Nanobody variants against a DUF3088 protein

The target is a DUF3088 domain-containing protein from Pseudomonadota: MTFDAASKPILFLLDREFEDGQIPGQRFFCRHSLLLEGALSSIDGLDAQLDVRRIGFARPRREVIAEIGEQDQSLPKLVLPQGVRSELASGAHQDRQYISGAEPILAALNGLLGIPVAHP

Starting nanobody, numbered sequentially like the target: QGQLVESGGGLVQPGGSLRLSCADAGDTSIVGYMAWYRQAPGKERELVARINVIGSTDYADFVKGRFTISRDNAKSTLYLQMNSLKPEDTAMYYCARASVDKATYGTYLYWGQGTRVTVSA

Predicted complex (target, then binder):
Amino acid sequence: MTFDAASKPILFLLDREFEDGQIPGQRFFCRHSLLLEGALSSIDGLDAQLDVRRIGFARPRREVIAEIGEQDQSLPKLVLPQGVRSELASGAHQDRQYISGAEPILAALNGLLGIPVAHP
Amino acid sequence: QGQLVESGGGLVQPGGSLRLSCADAGDTSIVGYMAWYRQAPGKERELVARINVIGSTDYADFVKGRFTISRDNAKSTLYLQMNSLKPEDTAMYYCARASVDKATYGTYLYWGQGTRVTVSA
């Protein structure tokens, strides 16, 4: 059995570096997205199994809204393909589940894709 | 929590083929990667093949292209096509599915009861 690219979970991350309009004059990174960036670069084959999208800090986050609606635009976010479910889902939009937060996302990626377990 | 039921095991001559099936007879509300493991008498249980929710597969080195894992998501059924069987493949074959504990983020495998494969002349 073969899955096509449309079956990949979407991993939304904040851009690796960004500005926050409410705190001008500084550049930021998101430590939670960075944890997932580390997993993507360190775990062989993980990047190829996800549709990774990097999103600017400013709201509205239109790509996120297009997939899961406007109610929860927080990042990082893992959006599951139609028909795939996880015990760690934070919510759902039109029957697609999504997971918020770096730690639950890593655990879900282990359960769904079989990546190594994050060591405590 | 699913109930995994394997079938398709049996006695076969060397060089023969078998197709194992694993059906979830219970609730299938949670989806995780699935795998076949095997255990020969006196040996530890070992991974044979794994398939994740997007269809990516991994095989143990001893498989050497002889076995093919596949998954029918519509029927919630896992398969293992076993070709060119050798006496060394004689073992109890187990289906497993991954699950994640929401409270601890720990992962574990749900196991079926197993189906026996015997390869002998």
């Amino acid at each position: 059995m073969t899955f096509d690219a449309a079956s990949k979970p979407i991993l939304f991350l904040l851009d690796r570096e960004f500005e926050d309009g409410q705190i001008p004059g500084q550049r930021f990174f998101c430590r939670h997205s960075l944890l997932l960036e580390g997993a993507l670069s360190s775990i062989d084959g993980l990047d190829a199994q996800l549709d990774v999208r990097r999103i600017g800090f400013a709201r509205p986050r239109r790509e996120v809204i297009a997939e899961i609606g406007e109610q929860d635009q927080s990042l990082p976010k893992l959006v599951l393909p139609q028909g795939v479910r996880s015990e760690l889902a934070s919510g759902a939009h039109q029957d697609r589940q999504y997971i918020s937060g770096a730690e639950p996302i890593l655990a879900a990626l282990n359960g769904l894709l079989g990546i190594p377990v994050a060591h405590p | 929590q699913g109930q995994l039921v394997e079938s398709g095991g049996g006695l076969v001559q060397p060089g023969g083929s078998l197709r194992l099936s694993c059906a979830d007879a219970g609730d299938t509300s949670i989806v995780g990667y699935m795998a076949w493991y095997r255990q020969a008498p006196g040996k530890e249980r070992e991974l044979v093949a794994r398939i994740n929710v997007i269809g990516s597969t991994d095989y143990a080195d001893f498989v050497k292209g002889r076995f093919t894992i596949s998954r029918d998501n519509a029927k919630s059924t896992l398969y293992l096509q076993m070709n060119s069987l050798k006496p060394e493949d004689t073992a109890m074959y187990y289906c497993a599915r991954a699950s994640v504990d929401k409270a601890t983020y720990g992962t574990y495998l749900y196991w079926g009861q197993g189906t026996r494969v015997t390869v002998s002349a």

Every structure and binding effect described here is a computational prediction, not a measurement.

The first variant is S29Q/N52W/S56D. In CDR2, Asn52 hydrogen-bonds to the target's Gln49 and Leu113 backbone, while Ser29 and Ser56 graze target Arg85 and Gln49, respectively. The variant is predicted to bind far worse than the start, which remains the working design. No reliable pose emerges; tryptophan may be too bulky to replace the asparagine.

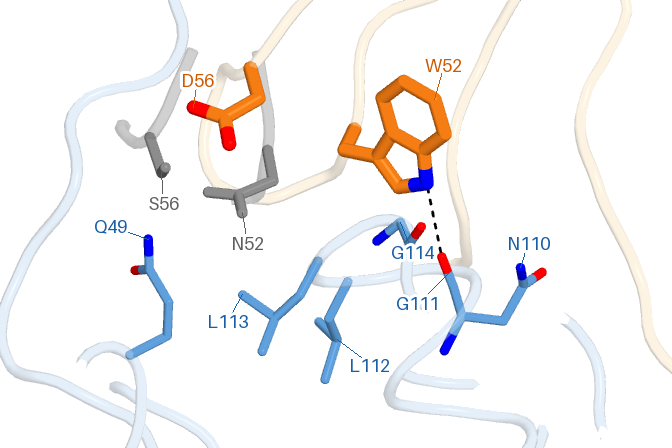
N52W/S56D near target Gln49 and Leu113, with old side chains gray, new ones orange and target residues blue. Throughout, dashed lines are the polar contacts of just the one model drawn; the text counts only contacts that most of the models share.

S29Y/V31T changes two CDR1 residues that lightly touch target Arg85. This pair is predicted to bind better and becomes the working design. Tyr29 lies against target Met1, Gly83 and Arg85, hydrogen-bonding to the arginine, which Thr31 also contacts. Binder Ile30 gains a backbone hydrogen bond with target Gly83, suggesting a better anchored loop.

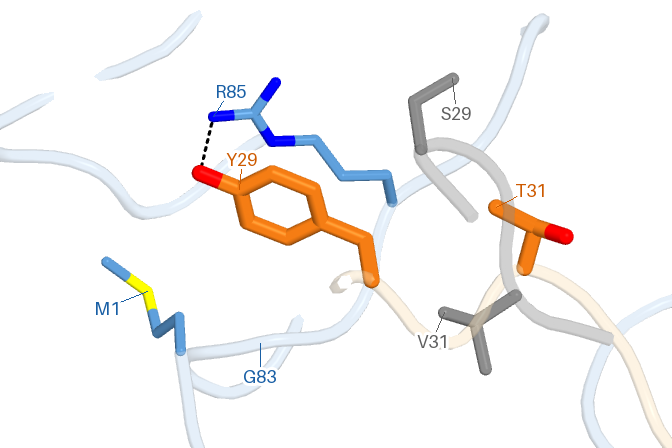
S29Y/V31T near target Met1, Gly83 and Arg85, with the old binder laid onto the new pose.

T28Y/Y29W/N52T replaces that tyrosine, the hydrogen-bonding Asn52, and Thr28, which brushes target Met1. By the model, binding is far less likely. Without a dependable pose the cause is uncertain, though two side chains that made hydrogen bonds change at once.

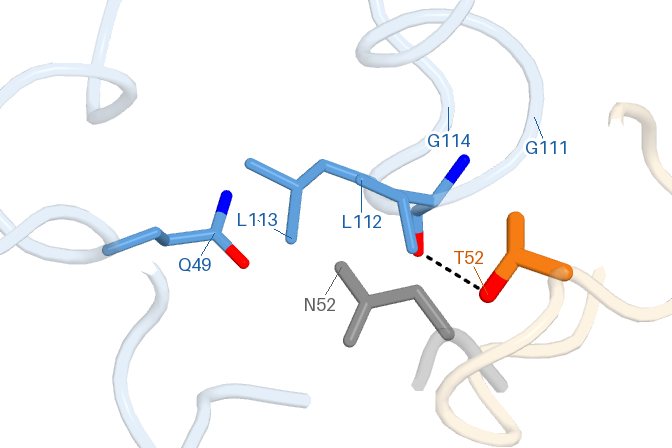
N52T beside target Gln49 and Leu113.

In Y33F/N52Q/I54M, Asn52 changes along with Tyr33, which contacts target Gly111 and Gly114, and Ile54, which rests on target Gln49 and Leu113. A much weaker binder is expected. Met54 reaches target Pro9, Pro81 and Val84, but the pose shifts, and binder positions 29, 30, 33 and 52 lose hydrogen bonds. The added hydrophobic contact apparently cannot compensate.

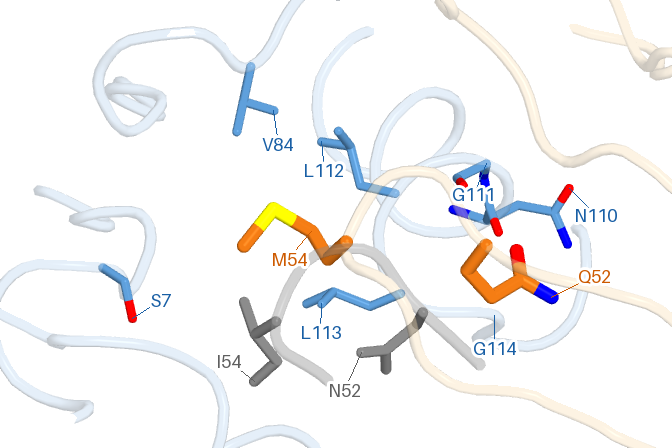
N52Q/I54M near target Val84, Leu112 and Leu113.

Next is R50T/V53M. Arg50 skims target Gly114, and Val53 holds target Leu112 through packing and a backbone hydrogen bond. The variant is predicted to bind far worse. Met53 extends to target Pro9, Pro81, Val84 and Leu113, while CDR1 loses its hydrogen bonds to target Gly83 and Arg85. The long side chain may displace that loop, although losing Arg50 could also matter.

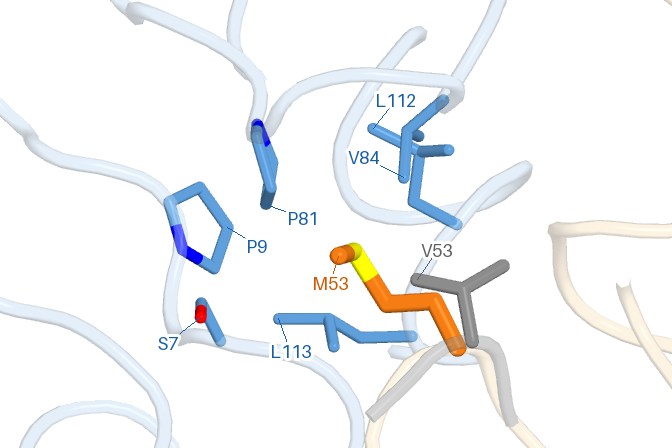
V53M among target Pro9, Pro81, Val84 and Leu113.

V53I/K102R/G106K changes the same valine and two CDR3 residues: Lys102, against target Leu88, and Gly106, which has no lasting contact. Expected to be a stronger binder, it becomes the working design. Ile53 keeps target Leu112 and adds Val84, Leu113 and a backbone bond to Ala6. Arg102 hydrogen-bonds to the target backbone at Glu87 and Ala89, while Lys106 stays free. Modestly larger hydrophobic packing and the arginine's bonds could both contribute.

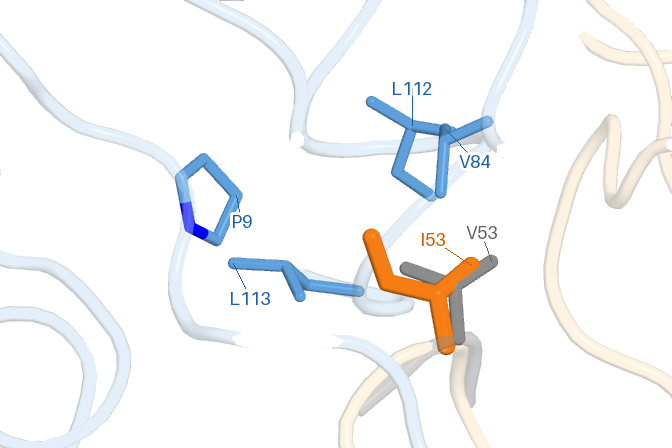
V53I beside target Val84, Leu112 and Leu113.

I30V/Y33G/Y105N shrinks three residues. Ile30 makes backbone bonds with target Gly83 and Arg85, Tyr33 covers target Gly111 and Gly114, and Tyr105 spans target Leu88, Glu103, Pro104 and Ala107. The model rates it less likely to bind. Those backbone bonds survive, but Gly33 loses the ring's packing and Asn105 retains only target Ala107. Reduced surface coverage is a plausible cause.

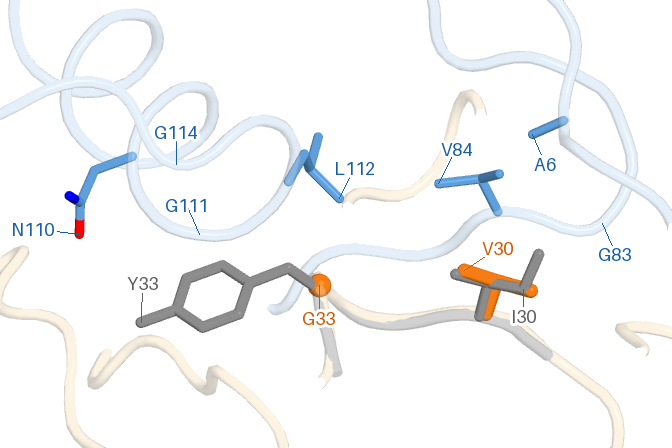
I30V/Y33G near target Gly83, Val84, Gly111 and Gly114.

Y29T/Y105D removes two tyrosines, one on target Gly83 and Arg85, the other on the target's Leu88 patch. It is predicted to bind worse. Thr29 touches target Arg85 without a hydrogen bond, and Asp105 hardly meets the target. Threonine probably lacks the reach, and aspartate may be unwelcome near target Glu103.

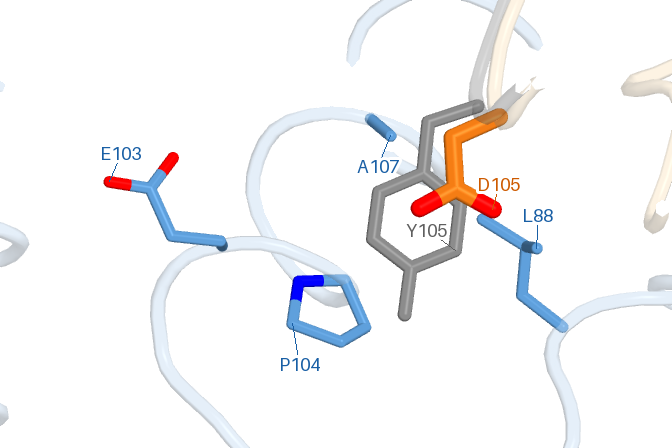
Y105D near target Leu88, Glu103, Pro104 and Ala107.

N52M/T107H exchanges Asn52, bonded to target Gln49 and Leu113, and Thr107, bonded to target Asn110 and Gly111. A weaker binder is expected. Both new side chains pack against the target, but neither makes those hydrogen bonds, and the pose shifts, breaking binder Ile30's backbone bonds. The small polar residues may help position the nanobody.

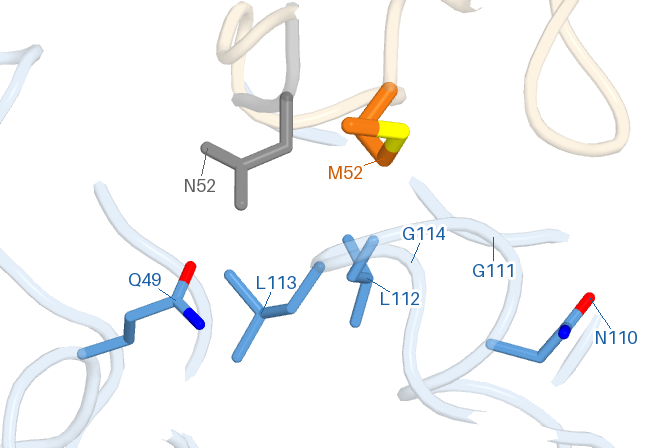
N52M beside target Gln49 and Gly111 through Gly114.

G32R/I54W enlarges Gly32, which just reaches target Gly111 and Leu112, and Ile54, on target Gln49 and Leu113. This variant is far less likely to bind, by the model. Arg32 forms a salt bridge with target Glu87, and Trp54 meets target Phe3, Pro9, Pro81 and Val84. However, the pose moves and CDR1 loses bonds made by Tyr29 and Ile30, probably to accommodate the bulk.

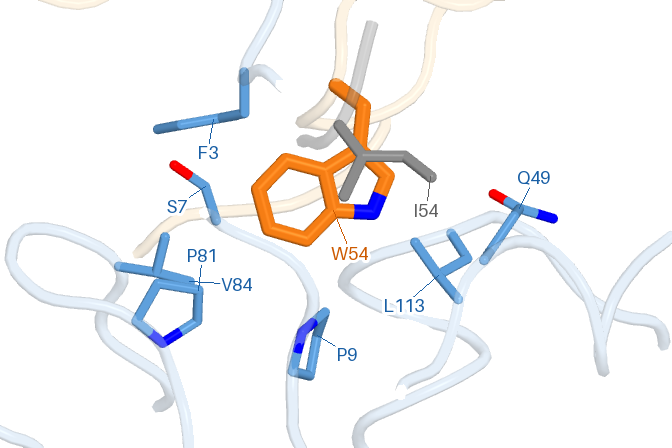
I54W among target Phe3, Pro9, Pro81 and Val84.

I53T/I54N/D101T alters both isoleucines on target Leu113, plus Asp101, which sits near the like charge of target Glu87. It is predicted to bind far worse and yields no trustworthy pose. Polar side chains presumably suit the leucine surface poorly, outweighing any relief of repulsion.

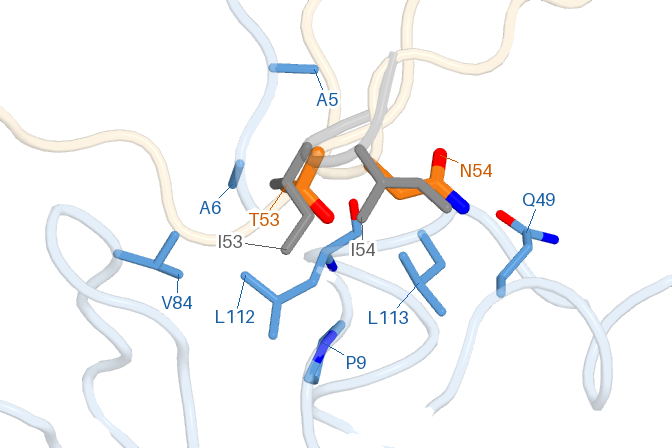
I53T/I54N laid onto the earlier pose, near target Val84, Leu112 and Leu113.

Y29R/I30V/A98D changes the two CDR1 residues holding target Gly83 and Arg85, and Ala98, which grazes target Gly111. The result is expected to be a much weaker binder. Arg29 puts a positive charge beside target Arg85, and Val30 lacks both backbone bonds. Since valine kept those bonds earlier, repulsion or the new Asp98 against target Gly111 is the likelier cause.

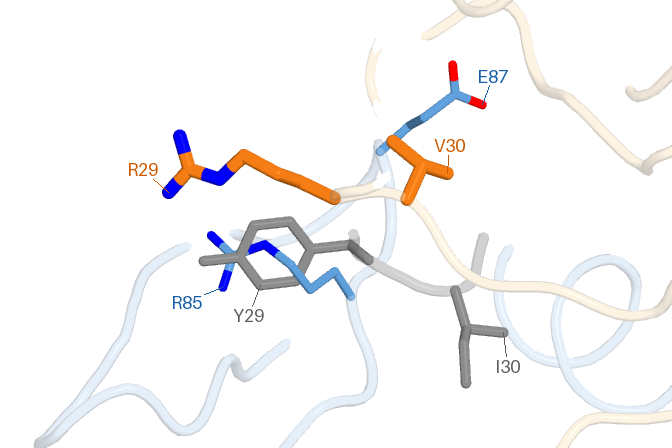
Y29R/I30V near target Arg85 and Glu87, with the old binder laid onto the new pose.

Y33N/I53L/Y105V replaces Tyr33 on target Gly111 and Gly114, Ile53 on target Val84, Leu112 and Leu113, and Tyr105 on the target's Leu88 patch. Binding is less likely, by the model. Asn33 adds a backbone bond to target Leu112 and Leu53 reaches target Pro9, but Tyr29 and Ile30 lose bonds to target Arg85 and Gly83, respectively. That trade again appears unfavorable.

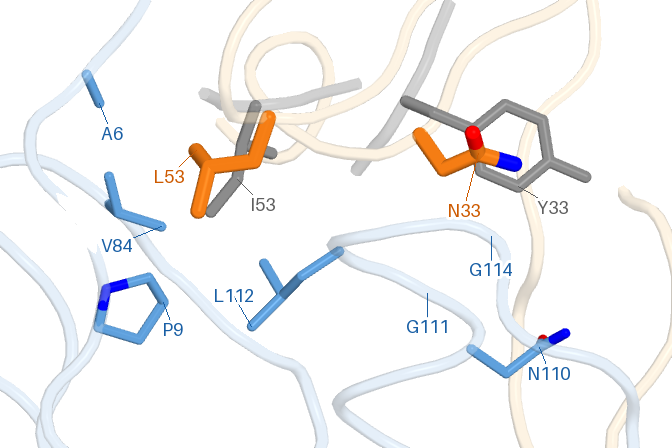
Y33N/I53L near target Pro9, Val84, Gly111 and Leu112.

G32L/Y105I puts branched side chains at Gly32, close to target Gly111 and Leu112, and at Tyr105, over target Leu88 and Ala107. It is predicted to bind far worse. No reliable pose is available to explain this, but both variants that enlarge Gly32 fare badly, suggesting little room there.

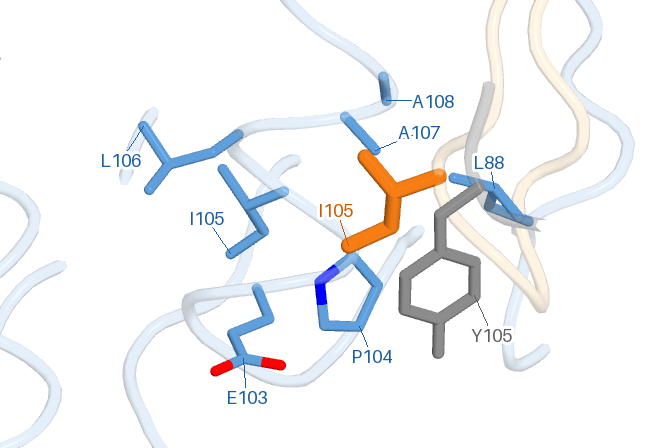
Y105I laid onto the earlier pose, near target Leu88, Pro104 and Ala107.

N52S/S56N/R102L changes Asn52, bonded to target Gln49 and Leu113, Ser56, which brushes that glutamine, and Arg102, bonded to target Glu87 and Ala89. A far weaker binder is expected. Ser52 bonds to the target's Leu112 backbone and Asn56 takes over Asn52's partners, while Leu102 merely rests on target Leu88. The relocated bonds may be poor substitutes, or the arginine's lost bonds may dominate.

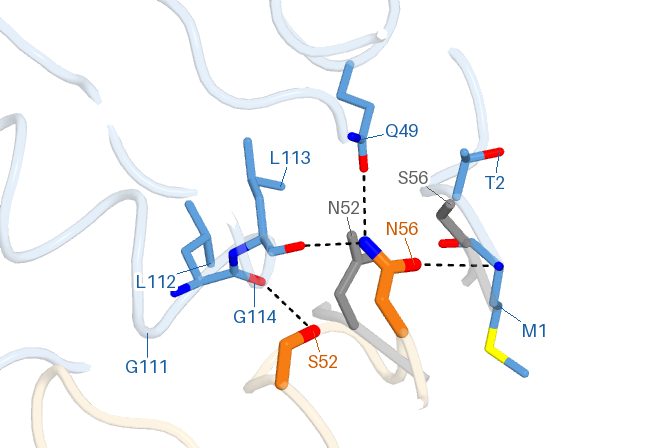
N52S/S56N beside target Gln49, Leu112 and Leu113.

I54V/Y105A/Y108K trims Ile54, on target Gln49 and Leu113, and Tyr105, on the target's Leu88 patch, and replaces Tyr108, which skims target Glu87. It is predicted to bind better and becomes the working design. Val54 keeps both partners, Ala105 makes only faint contact and Lys108 has no steady partner. The contacts do not explain the gain, but Tyr105 proves dispensable here, so its removal may not have caused the earlier setbacks.

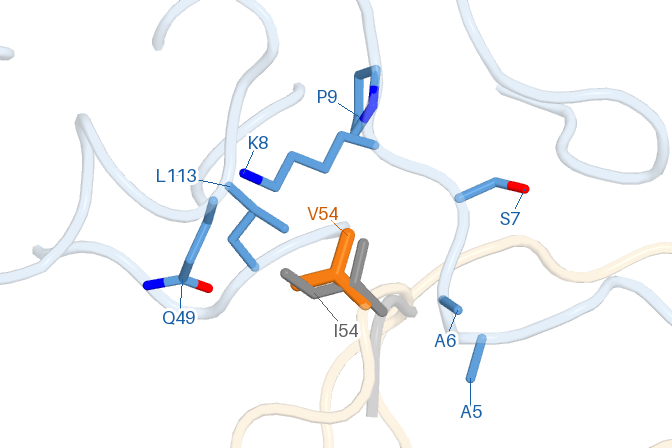
I54V near target Pro9, Gln49 and Leu113.

S56K/V100T changes Ser56, at the edge of target Gln49, and Val100, against target Leu88. The variant is predicted to bind about as well, and the working design stays. Lys56 packs against target Gln49 and Thr100 keeps the leucine contact, suggesting some tolerance at both positions.

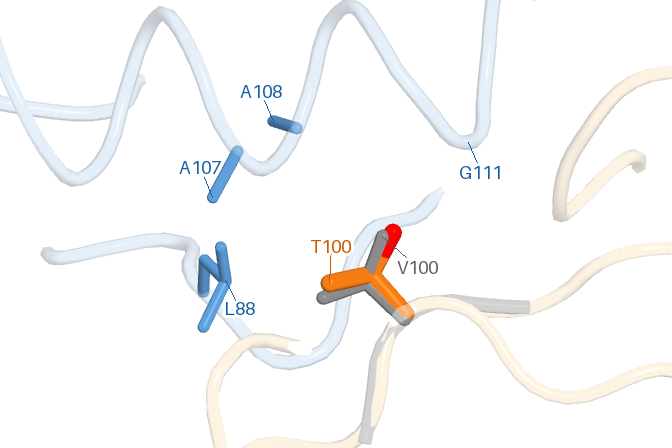
V100T near target Leu88 and Ala107.

The best design carries S29Y/V31T/V53I/I54V/K102R/Y105A/G106K/Y108K and is predicted to bind far better than the start, with a confidently modelled interface: QGQLVESGGGLVQPGGSLRLSCADAGDTYITGYMAWYRQAPGKERELVARINIVGSTDYADFVKGRFTISRDNAKSTLYLQMNSLKPEDTAMYYCARASVDRATAKTKLYWGQGTRVTVSA

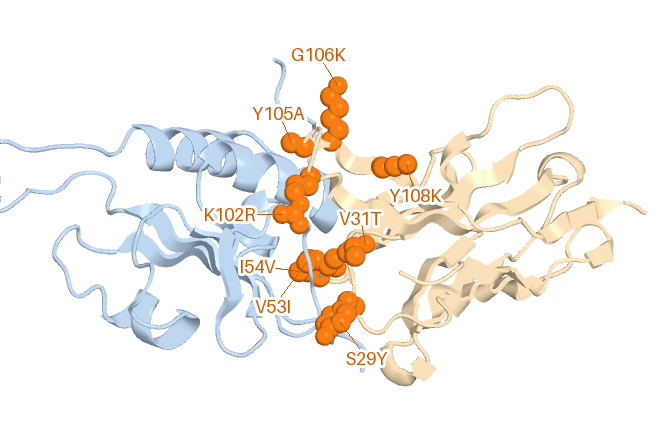
The final complex, with the target pale blue, the binder pale orange and mutated side chains as orange spheres.

The predictions favor a binder that holds two target stretches at once, Gly83 to Leu88 and Asn110 to Gly114, although mutations came in groups and individual roles are inferred. On the first stretch, they favor binder Tyr29 hydrogen-bonded to target Arg85, intact backbone pairing at binder Ile30, and binder Arg102 against target Glu87. Valine or threonine at binder position 100 can cover target Leu88.

On the second stretch, they favor binder Tyr33 lying over the target's glycines, with the small polar Asn52 and Thr107 supplying the binder's hydrogen bonds. Compact, beta-branched hydrophobic residues, binder Ile53 and Val54, suit the surface around target Leu112 and Leu113. Binder position 105 needs no aromatic ring.

The predictions disfavor replacing binder Asn52, enlarging binder Gly32, putting positive charge at position 29, and placing long, bulky or polar side chains at positions 53 and 54. Extra contacts do not pay in these models when they cost CDR1 its hold on target Gly83 and Arg85.